# Mutating a minibinder against TsaE

The starting design was a 67-residue minibinder set against TsaE, a tRNA threonylcarbamoyladenosine biosynthesis protein from Myxococcota. The structures and binding effects described here, however plausible, were computed rather than measured.

Target sequence: MSFELDADLDEAQLRAWARTLGGQLRGGDVLLLRGAMGTGKTTFTRALAEGLGVARPERVCSPTYTICMVHRAAPEGLGLVHVDLFRLGEQQGPLSDGALGGAFEALGLEHDELPGPGRVLVVEWSELWAEPPAEHLSIEVERVSGSEHTRRVRVTGQGPRWQASAAPISEKIQ

Starting design: SELEEALEEDEEFSILYRFFLGLARALKKSNTPQGRALIDILIESLEAMGTPSGEMIKEEVIKVKNQ

Backbone model:
């Protein structure tokens, strides 16, 4: 599957794409989700959790008030660490990269220890993160002017994990 | 202790604990009014979870705030 996308999607198409993406992810993957409130980030993340094989994907909800939630994997699935930076970035002044760096370093994120081999990290409002991980999938969801049911979805990969040629050697040989 | 057991036996708790305590410690170290306000937001977040894990972690964040 190509991880890159630039399309206008309705809710059903967004959910279908998110579920398919979730089935393609690996433990340790980091997704940076951007978009204004009410654009469908929770709908996307719940569908992603279904594709990941999270045990209780119906429990995925906006972590705006909780900031960080952890969702267990079902057997053969991947877990989800779900973070929303909105409340941290709304305080006056920029969110210190040292503060977020300290938290994510404690989790091992910058050393590929977290989310770890059994989980994926999704960060909402990631534009408030001054120095995000260099290797990530960036997902932007925007309203389309004149349509309440359509979203502009842009997906770009950063780093070798997300390049088509970074596939396993057996896939590259073909 | 109950905290030590949760850290060793509950991976989800351990991830939450390290996230919130790591952030709280970094914010405390900044020694700024903004950092202190953000620690209070972390405490509110842990309360909003409405879980025993959230309450346990909240109590540890409060200790960091008060150091």
């Amino acid at each position: 599957m190509s991880f890159e996308l630039d399309a206008d999607l309705d809710e059903a198409q967004l959910r279908a794409w998110a579920r398919t993406l979730g089935g393609q992810l690996r433990g340790g993957d980091v997704l940076l989700l951007r978009g204004a409130m009410g654009t469908g980030k929770t709908t996307f993340t719940r569908a992603l959790a279904e594709g990941l094989g999270v045990a209780r994907p119906e429990r995925v909800c906006s972590p705006t008030y909780t900031i960080c939630m952890v969702h267990r994997a079902a057997p053969e699935g991947l877990g989800l660490v779900h973070v929303d930076l909105f409340r941290l970035g709304e305080q006056q002044g920029p969110l210190s990269d040292g503060a977020l760096g300290g938290a994510f370093e404690a989790l091992g994120l910058e050393h590929d220890e977290l989310p770890g081999p059994g989980r994926v990290l999704v960060v909402e409002w990631s534009e408030l993160w001054a120095e995000p991980p260099a290797e990530h999938l960036s997902i932007e969801v925007e309203r389309v002017s004149g349509s309440e049911h359509t979203r502009r979805v842009r997906v770009t990969g950063q780093g070798p994990r997300w390049q088509a040629s970074a596939a396993p050697i057996s896939e590259k040989i073909q | 202790s109950e905290l030590e057991e949760a850290l060793e036996e509950d991976e989800e708790f351990s991830i939450l604990y390290r996230f919130f305590l790591g952030l709280a410690r970094a914010l405390k170290k900044s020694n700024t009014p903004q950092g202190r306000a953000l620690i209070d937001i972390l405490i509110e977040s842990l309360e909003a979870m409405g879980t025993p894990s959230g309450e346990m972690i909240k109590e540890e964040v409060i200790k960091v705030k008060n150091q």

The binder lay against TsaE mainly through its second and third helices. On helix 2, I15, L16, F19 and F20 covered a largely hydrophobic patch around target I67, C68, V70, V81 and V83, while L23 met the target helix carrying A103. On helix 3, S45 and M49 sat against target T66. Around the edges, binder D10, E11, E12 and E44 formed salt bridges with target arginines.

Each mutant was compared with its parent, the best design up to that point.

## 1. E12H/L23Y

E12H/L23Y was flagged for a large predicted loss of affinity. On helix 2, H12 still touched target V70 and R72, but a hydrogen bond replaced the salt bridge to R72. The bulkier Y23 kept target A103 and traded A99 and L100 for L88. Either the missing charge or the larger ring could have been responsible, and the starting design remained the parent.

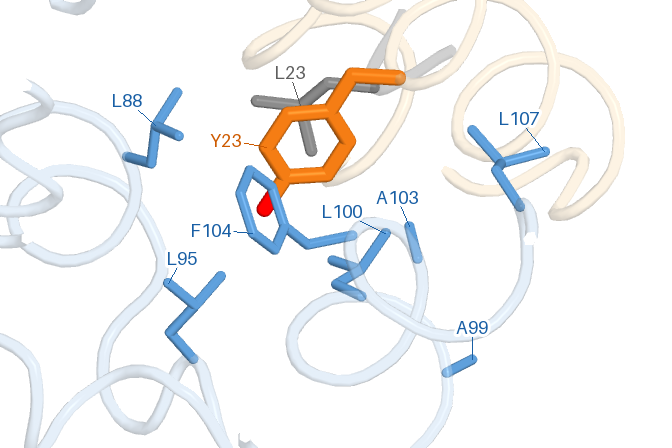
L23Y, with the old side chain in gray, the new one in orange, and target residues including L88, L100 and A103 in blue. Only one of the repeated predictions is pictured each time, with dashes for its possible hydrogen bonds; some don't hold up in repeat predictions, and the text doesn't count them.

## 2. G22S/M49Q

The binder was changed by G22S/M49Q, and predicted binding improved. G22 on helix 2 had only grazed the target, whereas S22 rested against target L107. On helix 3, M49 had leaned on target T66 and M69; Q49 instead hydrogen-bonded to the backbone of T66 and C68.

A glutamine amide suits exposed backbone, and replacing glycine can steady a helix, so both mutations may have helped. This mutant became the parent.

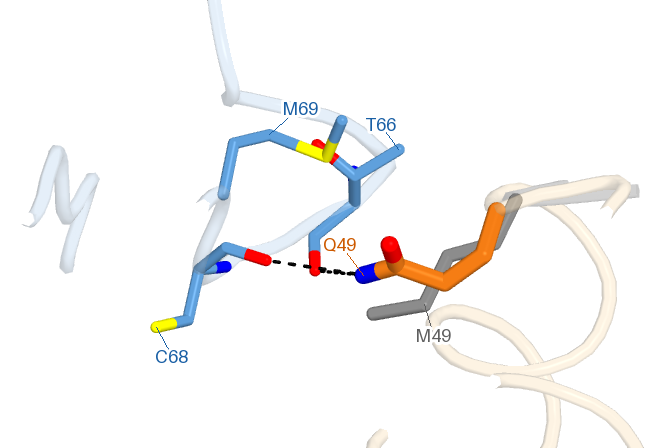
M49Q beside target T66, C68 and M69.

## 3. E11P/A26S

After E11P/A26S, modelled affinity was about level with the parent's. Early in helix 2, P11 gave up the salt bridge to target R119. Farther along, S26 added hydrogen bonds to the backbone of target G102 and A103. The effects may have been small or may have cancelled. Neither mutation was kept.

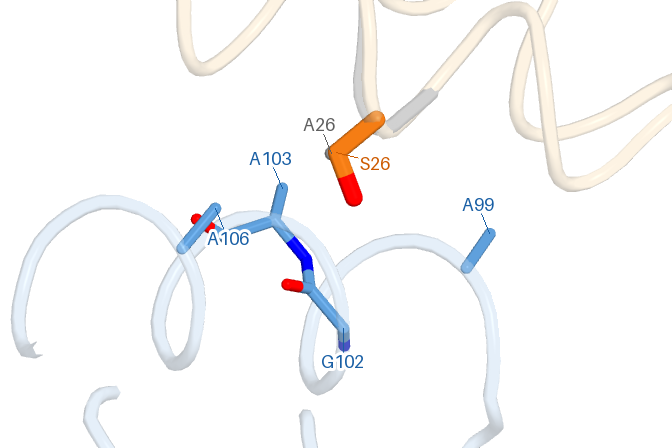
A26S beside target A99, G102, A103 and A106.

## 4. L16A/S45D

The L16A/S45D mutant was expected to bind far more weakly than the parent. Binder L16 had covered target C68 and V70, but alanine scarcely reached V70. D45 gained a salt bridge to target R87 while lying against Y65 and I67. Partly burying a carboxylate may have cost more than the bridge repaid, though the lost leucine packing could also have mattered. The parent was retained.

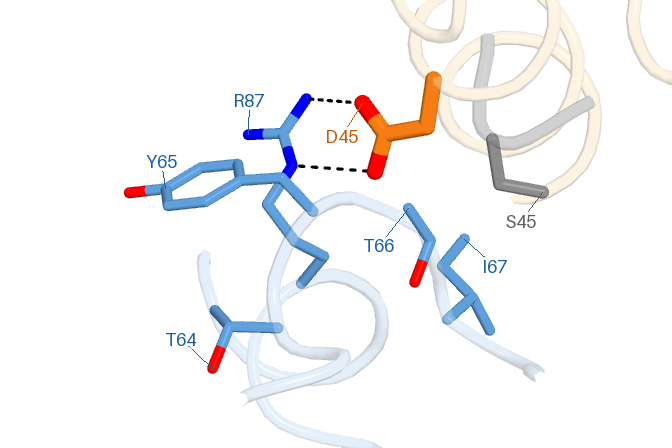
S45D among target Y65, T66, I67 and R87.

## 5. I15V/Q49K

The prediction for I15V/Q49K pointed to lower affinity. On helix 2, V15 kept its contacts with target V70 and R119 and added V81. K49 still bonded to the backbone of target C68 but no longer to that of T66. That lost bond was a plausible cause, although binder S22 and L27 also lost packing. The pair was dropped.

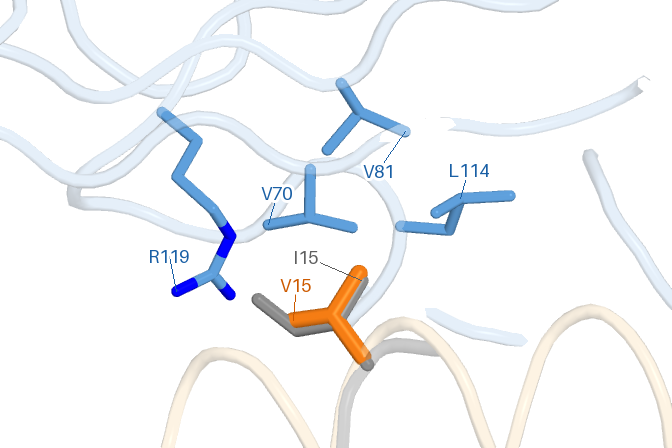
I15V among target V70, V81, L114 and R119.

## 6. F20E/L42A

With F20E/L42A introduced, computed binding weakened. Binder F20 had rested on target C68, which glutamate hardly touched. L42 on helix 3 had little target contact to lose. Removing these hydrophobic side chains may have loosened the binder's own helix packing, consistent with contacts slipping at its L16 and L23. Neither mutation went forward.

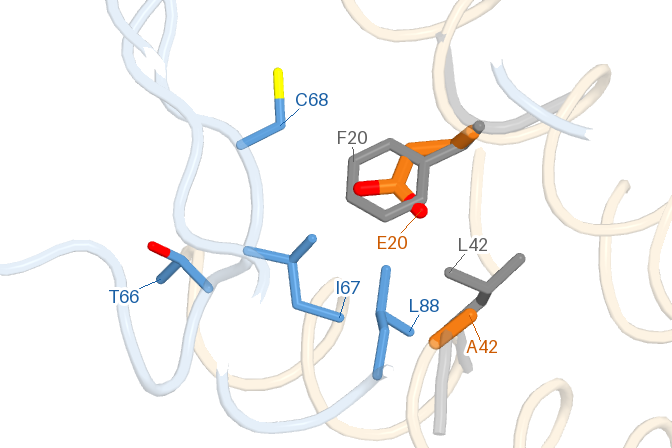
F20E and L42A near target T66, I67, C68 and L88.

## 7. L16Y/F19A

After L16Y/F19A, predicted affinity fell far below the parent's. Binder F19 had spanned target I67, C68, V83 and L107, with L16 alongside on C68 and V70. The mutant could not be placed reliably, so its contacts were unknown. Losing a central ring, crowding the neighboring site with tyrosine, or both could have spoiled the fit. The parent stayed.

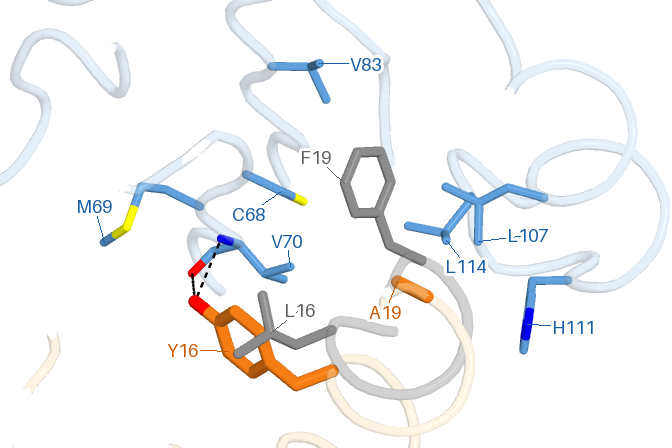
F19A and L16Y with target residues including C68, V70, V83 and L107.

## 8. L23Y/E44K

The L23Y/E44K mutant was predicted to bind much more weakly than the parent. Y23 exchanged target F104 and L107 for L88 and L100. On helix 3, K44 lost the salt bridge to target R87 and put a like charge near it. Tyrosine at position 23 had now appeared in two large losses, which suggested a poor fit, although neither mutant isolated it. Both mutations were discarded.

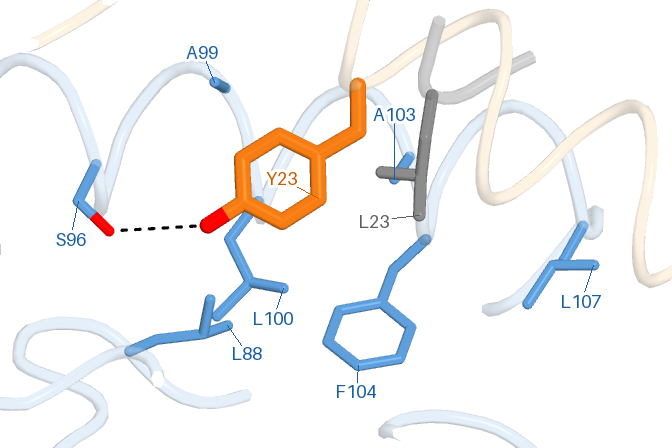
L23Y among target L88, L100, A103, F104 and L107.

## 9. Q34I/L42I

Q34I/L42I was flagged for a predicted drop in affinity. On helix 3, I34 settled against target Q92, which glutamine had only brushed, while I42 lost leucine's faint contact with target I67 and L88. These contacts did not readily explain the result, though β-branched isoleucine may have suited the helix less well. The parent was unchanged.

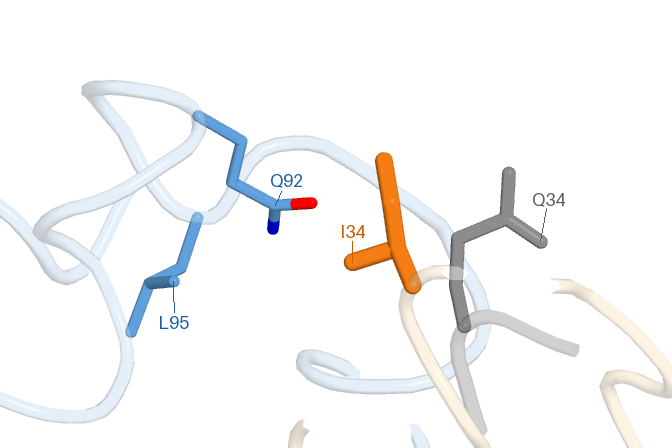
Q34I beside target Q92 and L95.

## 10. I15F/Q49P

The binder was changed by I15F/Q49P, and modelled binding was severely impaired. F15 reached more of the target, adding V81, L114 and P115, but P49 lost the hydrogen bonds to target T66 and C68. Proline cannot donate such bonds and tends to disrupt helices, making it a likely contributor. The larger ring may also have caused crowding. Neither was kept.

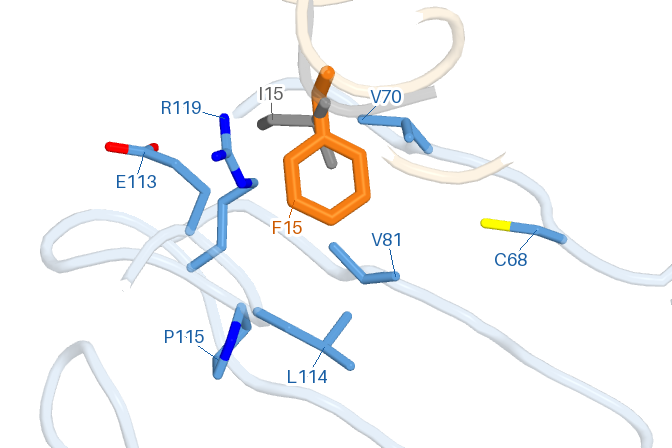
I15F among target V70, V81, L114, P115 and R119.

## 11. I41Y/Q49G

After I41Y/Q49G, the binder showed a large computed loss of affinity. On helix 3, Y41 kept target R87, added I67 and hydrogen-bonded to the T64 backbone. G49, lacking a side chain, made no lasting target contact. Again, new contacts elsewhere seemed unable to replace the bonds from position 49, although tyrosine may have carried its own cost. The pair was set aside.

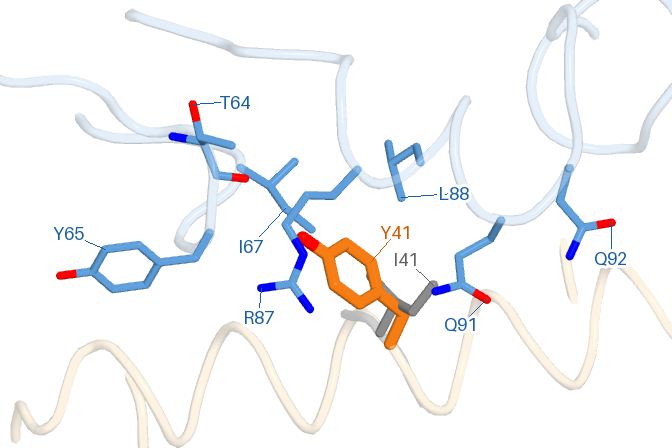
I41Y near target T64, I67, R87 and Q91.

## 12. L16T/Q49R

The L16T/Q49R mutant was expected to bind on par with the parent. T16 left target C68 and only skimmed V70, while R49 preserved the bonds to the backbone of target T66 and C68. This suggested that arginine could stand in for glutamine, and that reduced packing at binder position 16 was tolerable in this setting. The parent remained in place.

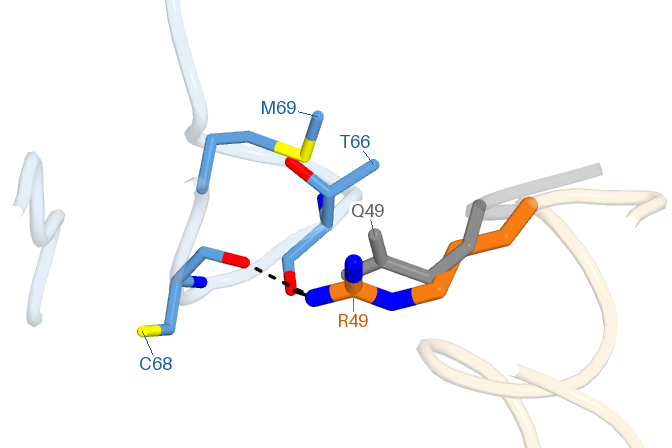
Q49R beside target T66, C68 and M69.

## 13. E12D/R18Q

The prediction for E12D/R18Q indicated little change in affinity. D12 kept the negative charge and formed salt bridges with target R72 and R119. Also on helix 2, Q18 gave up a salt bridge to target E113 and lay against H111. The shorter acid apparently still suited this basic patch, but neither mutation was adopted.

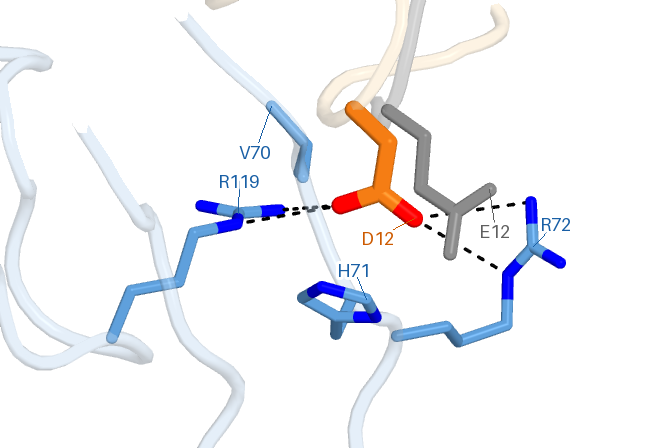
E12D near target V70, H71, R72 and R119.

## 14. I15V/Q34N

With I15V/Q34N introduced, predicted binding strengthened. V15 again added target V81. Where Q34 had barely reached the target, N34 hydrogen-bonded to target D97 through both side chain and backbone. Binder S22 also traded its packing on target L107 for a hydrogen bond to E110.

I15V had accompanied a loss when paired with Q49K, so its partner appeared to matter, but valine's own contribution was unresolved. This mutant became the parent.

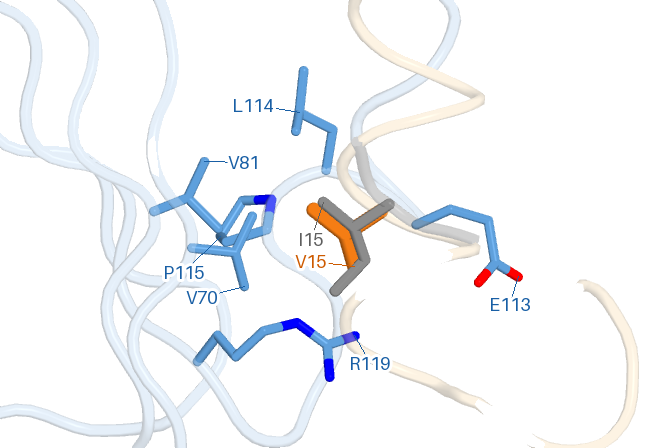
I15V with target residues including V70, V81, L114 and R119.

## 15. E12K/A26L

After E12K/A26L, modelled affinity dropped sharply. K12 still lay against target V70 and R72 but lost the salt bridge and backbone hydrogen bond to R72. L26 added target A106, while binder S22 lost its bond to target E110. Charge repulsion was a likely cause, and the larger leucine may also have displaced helix 2. The mutant was not kept.

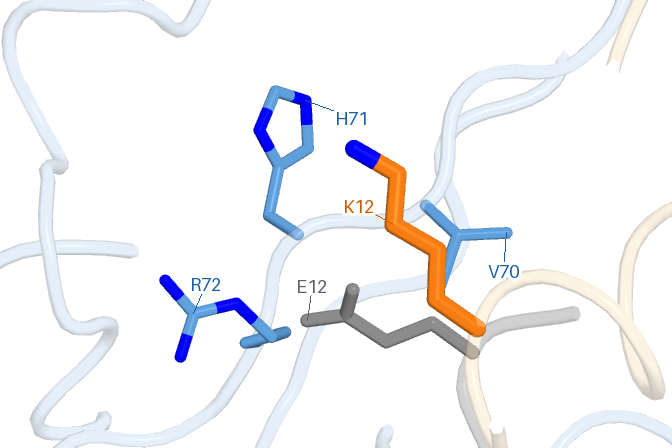
E12K beside target V70, H71 and R72.

## The final design and what the predictions favored

The best design was mutant 14, which carried I15V/G22S/Q34N/M49Q. It had a confidently modelled interface and was predicted to bind far better than the starting design.

Final design: SELEEALEEDEEFSVLYRFFLSLARALKKSNTPNGRALIDILIESLEAQGTPSGEMIKEEVIKVKNQ

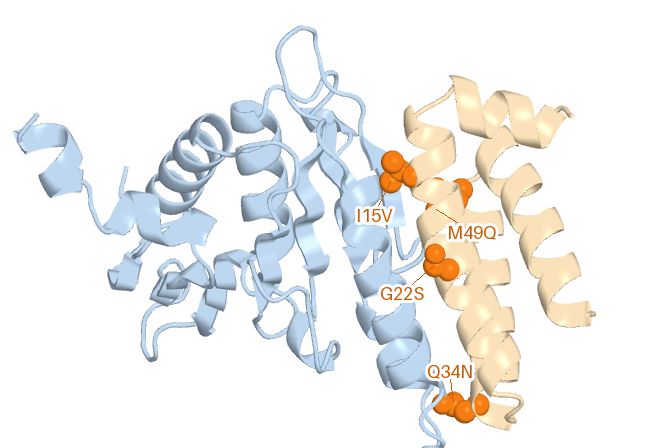
The final complex, with the target in pale blue, the binder in pale orange, and the side chains changed by I15V/G22S/Q34N/M49Q as orange spheres.

Because mutations came in pairs, the preferences at single positions were inferences. The predictions favored a hydrophobic face on helix 2: V15 against target V70 and V81, F19 spanning target I67, V83 and L107, and L23 against target A103 and L107, with L16 and F20 alongside.

Around this face, they favored matched polar groups. These were a side chain at position 49 able to donate hydrogen bonds to the backbone of target T66 and C68, asparagine at 34 facing target D97, serine at 22 near target E110, and acids at 12 and 44 opposite target R72 and R87.

They disfavored designs with lysine facing those arginines, proline or glycine at 49, tyrosine at 23, aspartate at 45, or no aromatic ring at 19 or 20. Added contacts elsewhere did not rescue predicted binding in such designs.